# Shaping a minibinder against NusA

The binder covers a largely helical surface of its target, the probable transcription termination protein NusA from Thermoplasmata. Two stretches of the target form this patch, which mixes hydrophobic, polar and charged side chains. The binder is a helical miniprotein of 67 residues.

Target sequence: MKIKLTQQEMHYMTIAEGFIHAPIIDCIERSDRITFIVPKGKLGKAIGKEARNIKRLEQIFKKEVRFVEYDEDKKQFIINLFKPFKLDKVVVNEEEKKVSVVVNARDKGKAIGKDGRNITILREIAKRQHDINELKVL

Starting binder: MSEAERAYEIMRGVVEDAKSLLRSGIISEDEATAIVRHALRKLAPYGDAEGVRRLLDRFLRFVRSQQ

In silico complex, binder last:
């Protein structure tokens, strides 16, 4: 359970913590998106009233900012990870450390993202936080 | 480089980021101060009170120069 953070990601985390007044577990910057992982129960505090913290951090970093709530339960964490897209089904293969998800057909393209941009980020988070070797959208 | 030295260099970078954001008008003085105090608290476990004081003093001097 060793998370390797770049110097820049440590900078983002430290700055963001100063605004949200909650600890941040992990930070993944890819492309023009910064994704913060926050402890269970801290998502509302991280987002702030009317998303004020997200809006402020996006102004400061000039990048898209997302918060994902950690959960020790692997299935629930995957559900959190895919928000706002609802998952119809989550199938976990514990032995191979693989997860498959079914997303509403209407949302599947958005969940994957242009050129797989979104799913690539989600896969990295899943590996870092729950040691998931493969995350597949069916 | 030791863990303490790495932590110091990272937090020094955060202090520089706060200064740059303040100079450019992106954040307020109060916001910059909050960021810097938080960064310096992360250095406290390493026991380098002099290094923390140096960073804080440089930041406060910079803030005064912006008035």
């Amino acid at each position: 359970m060793k998370i390797k953070l770049t110097q820049q990601e440590m900078h983002y985390m430290t700055i963001a913590e100063g605004f949200i007044h909650a600890p941040i577990i992990d930070c993944i910057e890819r492309s023009d998106r910064i994704t913060f992982i926050v402890p269970k129960g801290k998502l509302g505090k991280a987002i702030g009233k009317e998303a004020r913290n997200i809006k402020r951090l996006e102004q400061i970093f000039k990048k898209e900012v997302r918060f994902v709530e950690y959960d020790e339960d692997k299935k629930q964490f995957i559900i959190n990870l895919f928000k706002p897209f609802k998952l119809d089904k989550v199938v976990v293969n514990e032995e191979e450390k693989k997860v498959s998800v079914v997303v509403n057909a209407r949302d599947k393209g958005k969940a994957i993202g242009k050129d797989g941009r979104n799913i690539t980020i989600l896969r990295e988070i899943a590996k870092r936080q729950h040691d998931i070797n493969e995350l597949k959208v069916l | 480089m030791s863990e303490a030295e790495r932590a110091y260099e990272i937090m020094r970078g955060v202090v520089e980021d706060a200064k740059s954001l303040l100079r450019s008008g992106i954040i307020s003085e109060d916001e910059a101060t909050a960021i810097v105090r938080h960064a310096l608290r992360k250095l406290a476990p390493y026991g380098d009170a002099e290094g923390v004081r140096r960073l804080l003093d440089r930041f406060l001097r910079f803030v005064r120069s912006q008035q």

All structures and outcomes here are computed, and none has been confirmed by experiment. Each step applies swaps to the baseline, the best design so far.

## Step 1: A34T and R58E

Neither Ala34, in the binder's second helix, nor Arg58, in its third, steadily touches the target. With A34T and R58E, is binding tightened or loosened?

Prediction: Much tightened, by the look of it, and both swaps enter the baseline. Thr34 packs on target Gly18, while Glu58 makes no steady contact. Threonine may fill the space over glycine, which lacks a side chain, but neither swap is tested alone.

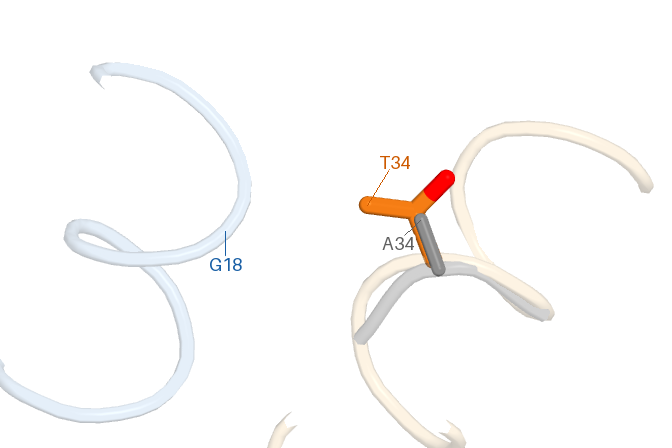
A34T beside target Gly18, with the old side chain gray, the new one orange and the target's residues blue. The close-ups each come from a single predicted structure, whose polar contacts are dashed; the text goes by what most predictions agree on, which may be fewer bonds.

## Step 2: H38L

Binder His38, in the second helix, packs on target Thr14 and Glu17 and hydrogen-bonds to the latter. Does H38L reduce binding?

Prediction: No, binding holds at about the same level, and the baseline stays. Leu38 keeps only the packing on target Glu17. Perhaps its hydrophobic surface offsets the lost hydrogen bond.

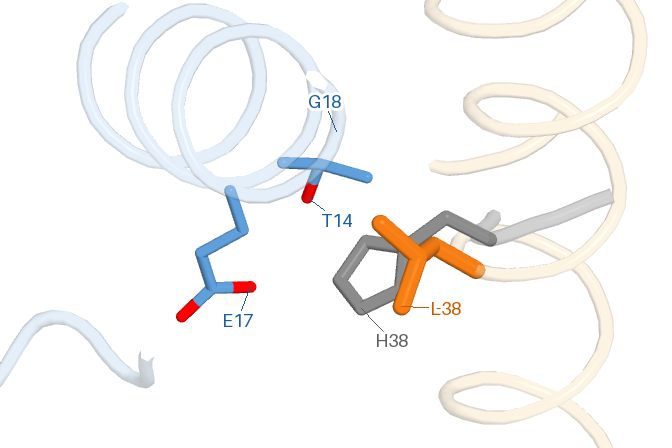
H38L with target Thr14, Glu17 and Gly18.

## Step 3: I10Y and K42Y

Ile10, in the binder's first helix, packs on target Gln7 and Met10 and has a backbone hydrogen bond with His11. Binder Lys42, in the second, packs on target Thr14 and forms a salt bridge with Glu17. Does the binder bind better with I10Y and K42Y?

Prediction: No, far worse, so both are dropped. The model cannot place the binder reliably. Bulky rings and the loss of lysine's charge are both plausible causes.

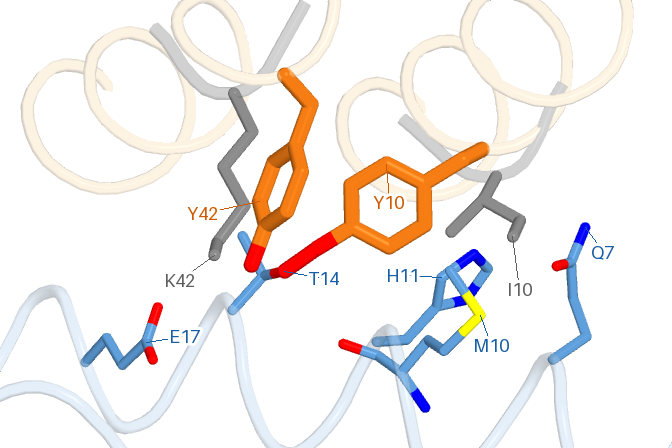
I10Y and K42Y with target Gln7, Met10, His11, Thr14 and Glu17.

## Step 4: H38Q

Binder His38 still lies against target Thr14 and hydrogen-bonds to target Glu17. If I introduce H38Q, does binding go down?

Prediction: No, it goes up, and Gln38 joins the baseline. It keeps histidine's contacts and adds packing on target Gly18. The flexible amide may fit this surface better than a rigid ring while still donating a hydrogen bond.

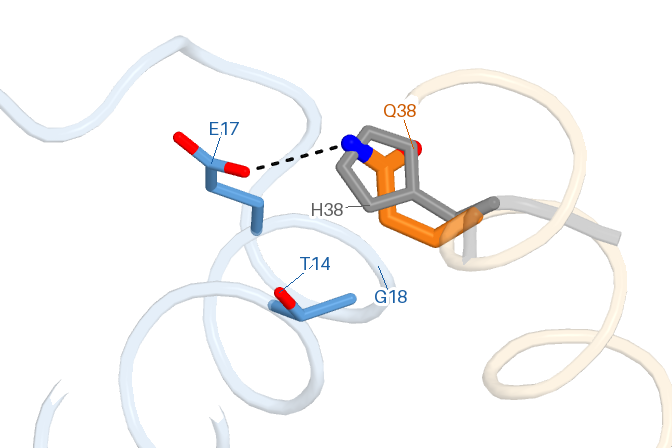
H38Q with target Thr14, Glu17 and Gly18.

## Step 5: I10S and M11T

Binder Ile10 rests on target Met10, with a backbone hydrogen bond to His11, and binder Met11 grazes target Thr14. What do I10S and M11T do to binding?

Prediction: They weaken it greatly and are discarded. No dependable bound arrangement emerges. Two smaller, more polar side chains may leave the first helix with too little packing.

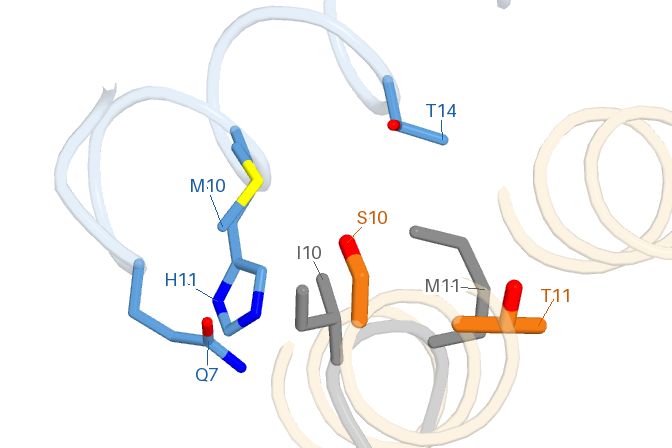
I10S and M11T with target Gln7, Met10, His11 and Thr14.

## Step 6: I35T

Ile35, in the binder's second helix, packs on target Ile15 and Phe19. With I35T, is binding tightened or loosened?

Prediction: Greatly loosened, it seems, so Ile35 stays. The binder's placement becomes uncertain. Threonine is branched like isoleucine but smaller and polar, probably a poor match for these hydrophobic partners.

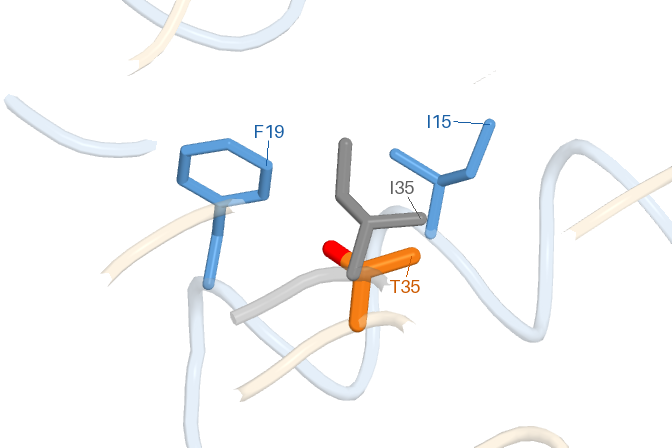
I35T with target Ile15 and Phe19.

## Step 7: Q38E

Binder Gln38 touches target Thr14, Glu17 and Gly18, hydrogen-bonding to the glutamate. Does Q38E reduce binding?

Prediction: Yes, it reduces it, and the baseline keeps Gln38. Glu38 still packs on target Thr14 and Glu17 but loses the hydrogen bond and the Gly18 contact. Two negative charges now sit close together and likely repel.

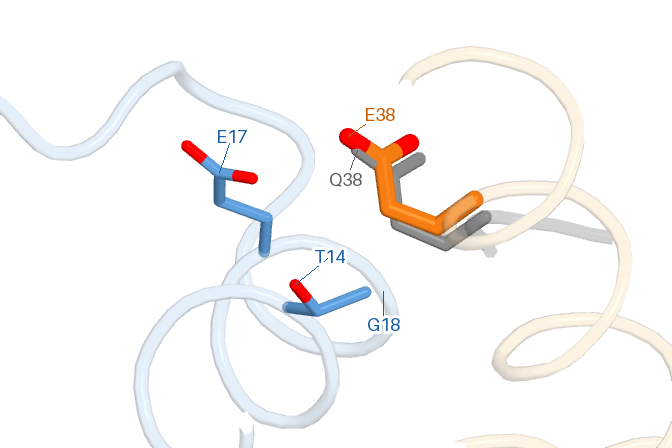
Q38E with target Thr14, Glu17 and Gly18.

## Step 8: D17E and I27V

Asp17, in the binder's first helix, hydrogen-bonds to target His11, and Ile27, in the following loop, packs on target Ile60. Does the binder bind better with D17E and I27V?

Prediction: Yes, better, and both are carried forward. Val27 still packs on Ile60, while the binder's new Glu17 only brushes target Gln8, His11 and Ile15. These contacts do not explain the gain.

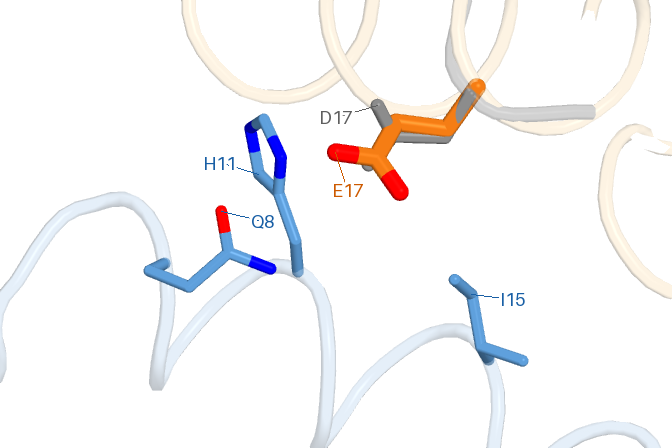
D17E with target Gln8, His11 and Ile15.

## Step 9: E31R and A39M

In the binder's second helix, Glu31 packs on target Phe19 and forms a salt bridge with Arg56, while Ala39 lightly touches target Thr14. If I introduce E31R and A39M, does binding go down?

Prediction: Yes, it drops sharply, and neither is kept. The model settles on no reliable complex. Arginine could repel target Arg56, and methionine could crowd the space near Thr14.

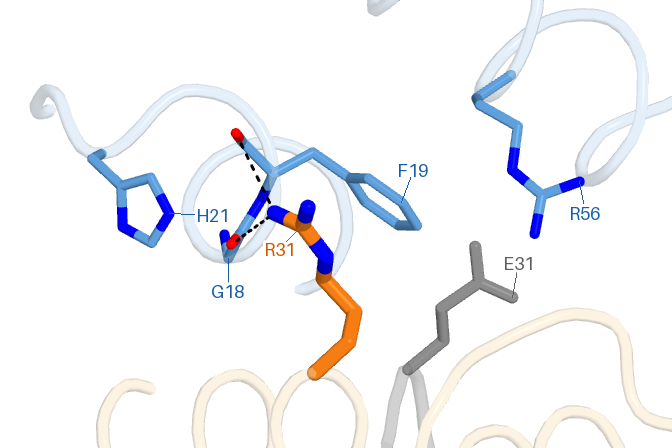
E31R with target Gly18, Phe19, His21 and Arg56.

## Step 10: I35L and Q38R

Binder Ile35 sits on target Ile15 and Phe19, and binder Gln38 spans target Thr14, Glu17 and Gly18. What do I35L and Q38R do to binding?

Prediction: They weaken it greatly, leaving the baseline unchanged. The binder has no trustworthy position on the target. Arginine could in principle pair with target Glu17, but its length, or leucine's different branching, may spoil the fit.

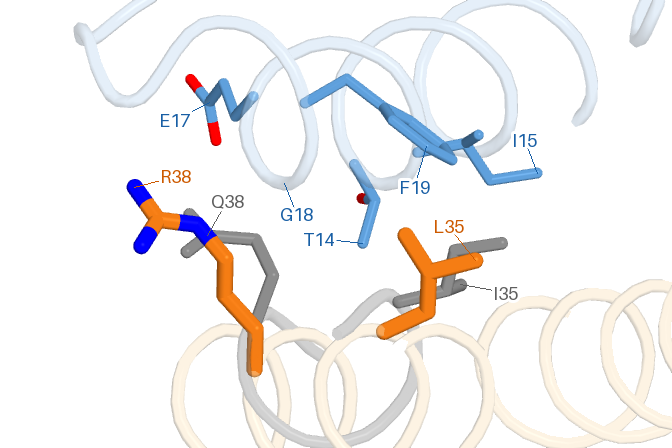
Q38R and I35L with target Thr14, Ile15, Glu17, Gly18 and Phe19.

## Step 11: Q38H and R53Q

Binder Gln38 hydrogen-bonds to target Glu17 and packs on Thr14 and Gly18; Arg53, in the binder's third helix, has no steady target contact. With Q38H and R53Q, is binding tightened or loosened?

Prediction: Loosened, by the look of it, so both are set aside. His38 keeps the hydrogen bond but misses Gly18, binder Lys42 stops packing on Thr14, and Gln53 makes no steady contact. This agrees with step 4, though R53Q may contribute.

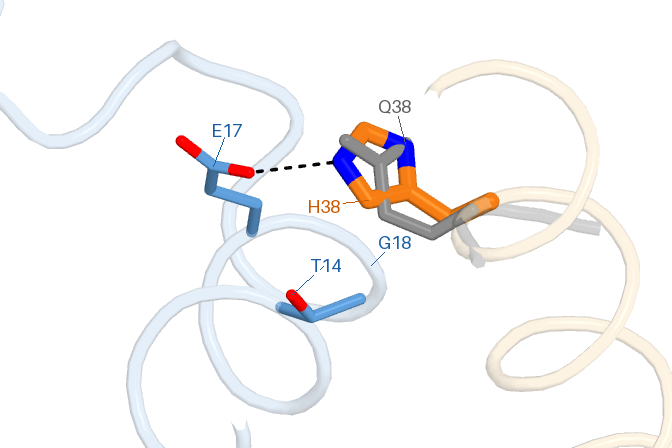
Q38H with target Thr14, Glu17 and Gly18.

## Step 12: E17N and A39L

Binder Glu17 skims target Gln8, His11 and Ile15, and binder Ala39 skims target Thr14. Do E17N and A39L reduce binding?

Prediction: Yes, severely, and the baseline stands. The bound arrangement is too uncertain to read. As in step 9, a larger residue at binder position 39 may not fit, although removing the charge at 17 could also matter.

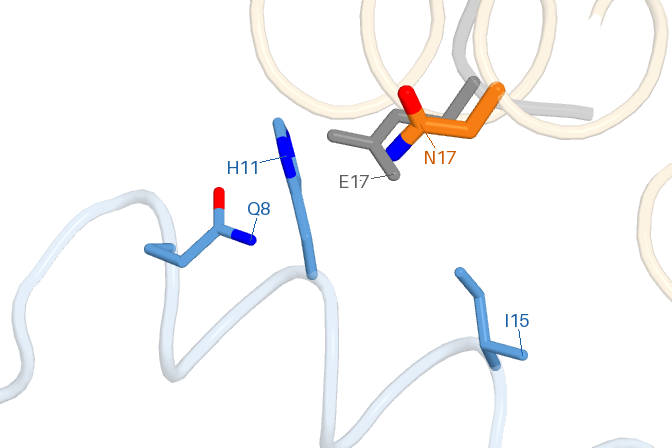
E17N with target Gln8, His11 and Ile15.

## Step 13: I35L and K42R

Binder Ile35 contacts target Ile15 and Phe19, while binder Lys42 lies on target Thr14 and pairs with Glu17. Does the binder bind better with I35L and K42R?

Prediction: No, far worse, and both are dropped. No reliable placement is found. Since arginine preserves the charge and step 10 also contains I35L, suspicion falls on leucine's shape, though that swap is never isolated.

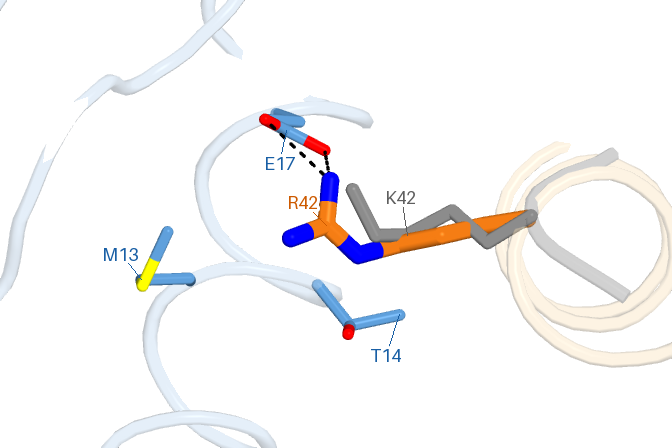
K42R with target Met13, Thr14 and Glu17.

## Step 14: I10Q and K42Y

Binder Ile10 packs on target Gln7 and Met10, and binder Lys42 meets target Thr14 and Glu17. If I introduce I10Q and K42Y, does binding go down?

Prediction: Yes, it drops steeply, so neither is kept. Gln10 retains only the backbone hydrogen bond with target His11, and Tyr42 packs on target Met10 instead of lysine's partners. Binder Glu17 gains a hydrogen bond to His11, apparently too little to replace the lost packing and salt bridge.

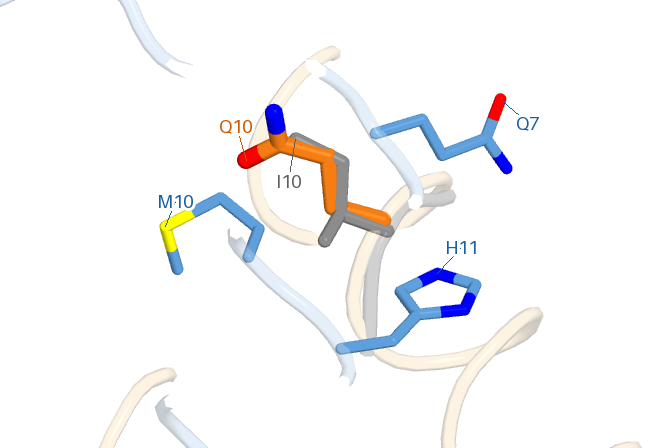
I10Q with target Gln7, Met10 and His11.

## Step 15: E31D and Q38H

Binder Glu31 contacts target Phe19 and Arg56, and binder Gln38 contacts target Thr14, Glu17 and Gly18. What do E31D and Q38H do to binding?

Prediction: They weaken it greatly, and the baseline stays. Both new residues keep the old contacts, including the salt bridge, the hydrogen bond and the packing on Gly18. The contacts therefore leave the loss unexplained, though the shorter aspartate may reach Arg56 less comfortably.

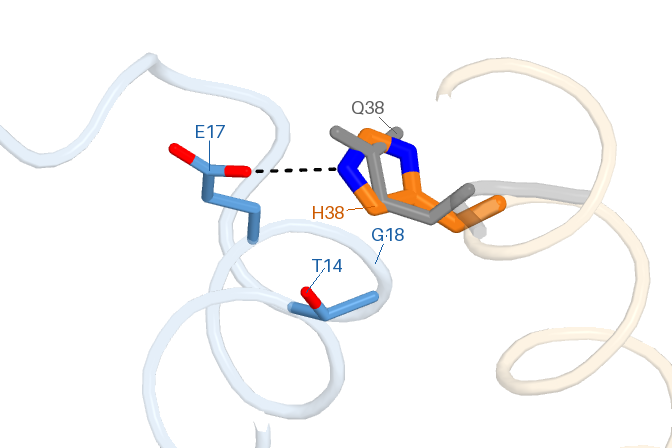
Q38H with target Thr14, Glu17 and Gly18.

## Step 16: I10T and L21F

In the binder's first helix, Ile10 packs on target Gln7 and Met10, and Leu21 on target Ile60. With I10T and L21F, is binding tightened or loosened?

Prediction: Seemingly neither, so the baseline is retained. Thr10 hydrogen-bonds to target Gln7 and keeps its contacts with Met10 and His11, while Phe21 still packs on Ile60. Binder Glu17 gains a hydrogen bond to His11 as binder Lys42 loses its packing on Thr14. Gains and losses may cancel.

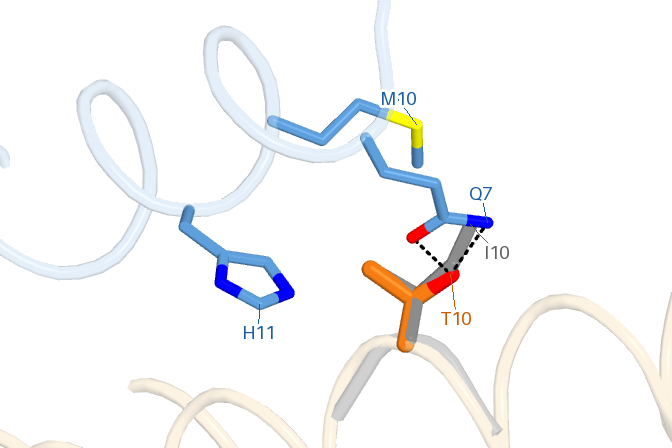
I10T with target Gln7, Met10 and His11.

## The resulting design

The best design comes from step 8 and carries D17E, I27V, A34T, H38Q and R58E. It is predicted to bind far better than the starting binder, with a confidently modelled interface.

Final binder: MSEAERAYEIMRGVVEEAKSLLRSGIVSEDEATTIVRQALRKLAPYGDAEGVRRLLDEFLRFVRSQQ

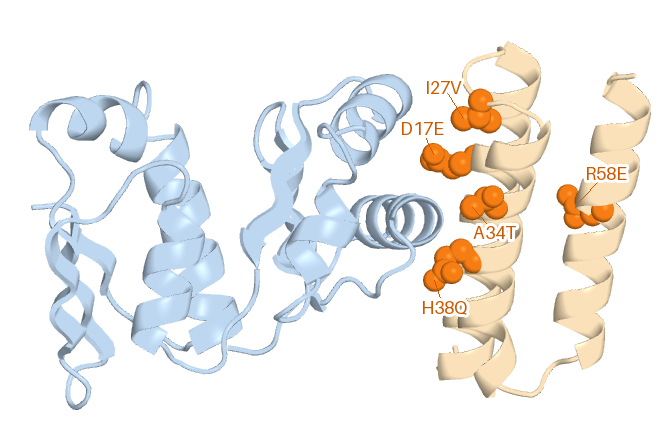
The whole final complex, with the target pale blue, the binder pale orange and the side chains that differ from the start as orange spheres.

## What this target wants

The predictions favor hydrophobic cover for the target's hydrophobic residues: binder Ile35 on Ile15 and Phe19, and binder Leu21, Ile26 and Val27 on Ile60. Binder Val14 rests on target His11 and Thr14. At binder position 10, isoleucine packs on target Met10, and threonine, similarly branched, is tolerated alongside L21F.

Polar partners complete the interface: binder Glu31 for target Arg56, and binder Lys42 and the neutral Gln38 for target Glu17. Binder Thr34 and Gln38 also cover target Gly18.

The clearest things to avoid, in these predictions, are threonine at binder position 35 and a negative charge at 38. Leucine at 35, larger residues at 39 and replacements for Glu31 or Lys42 also accompany large predicted losses, but always with a second swap, so their individual effects remain uncertain.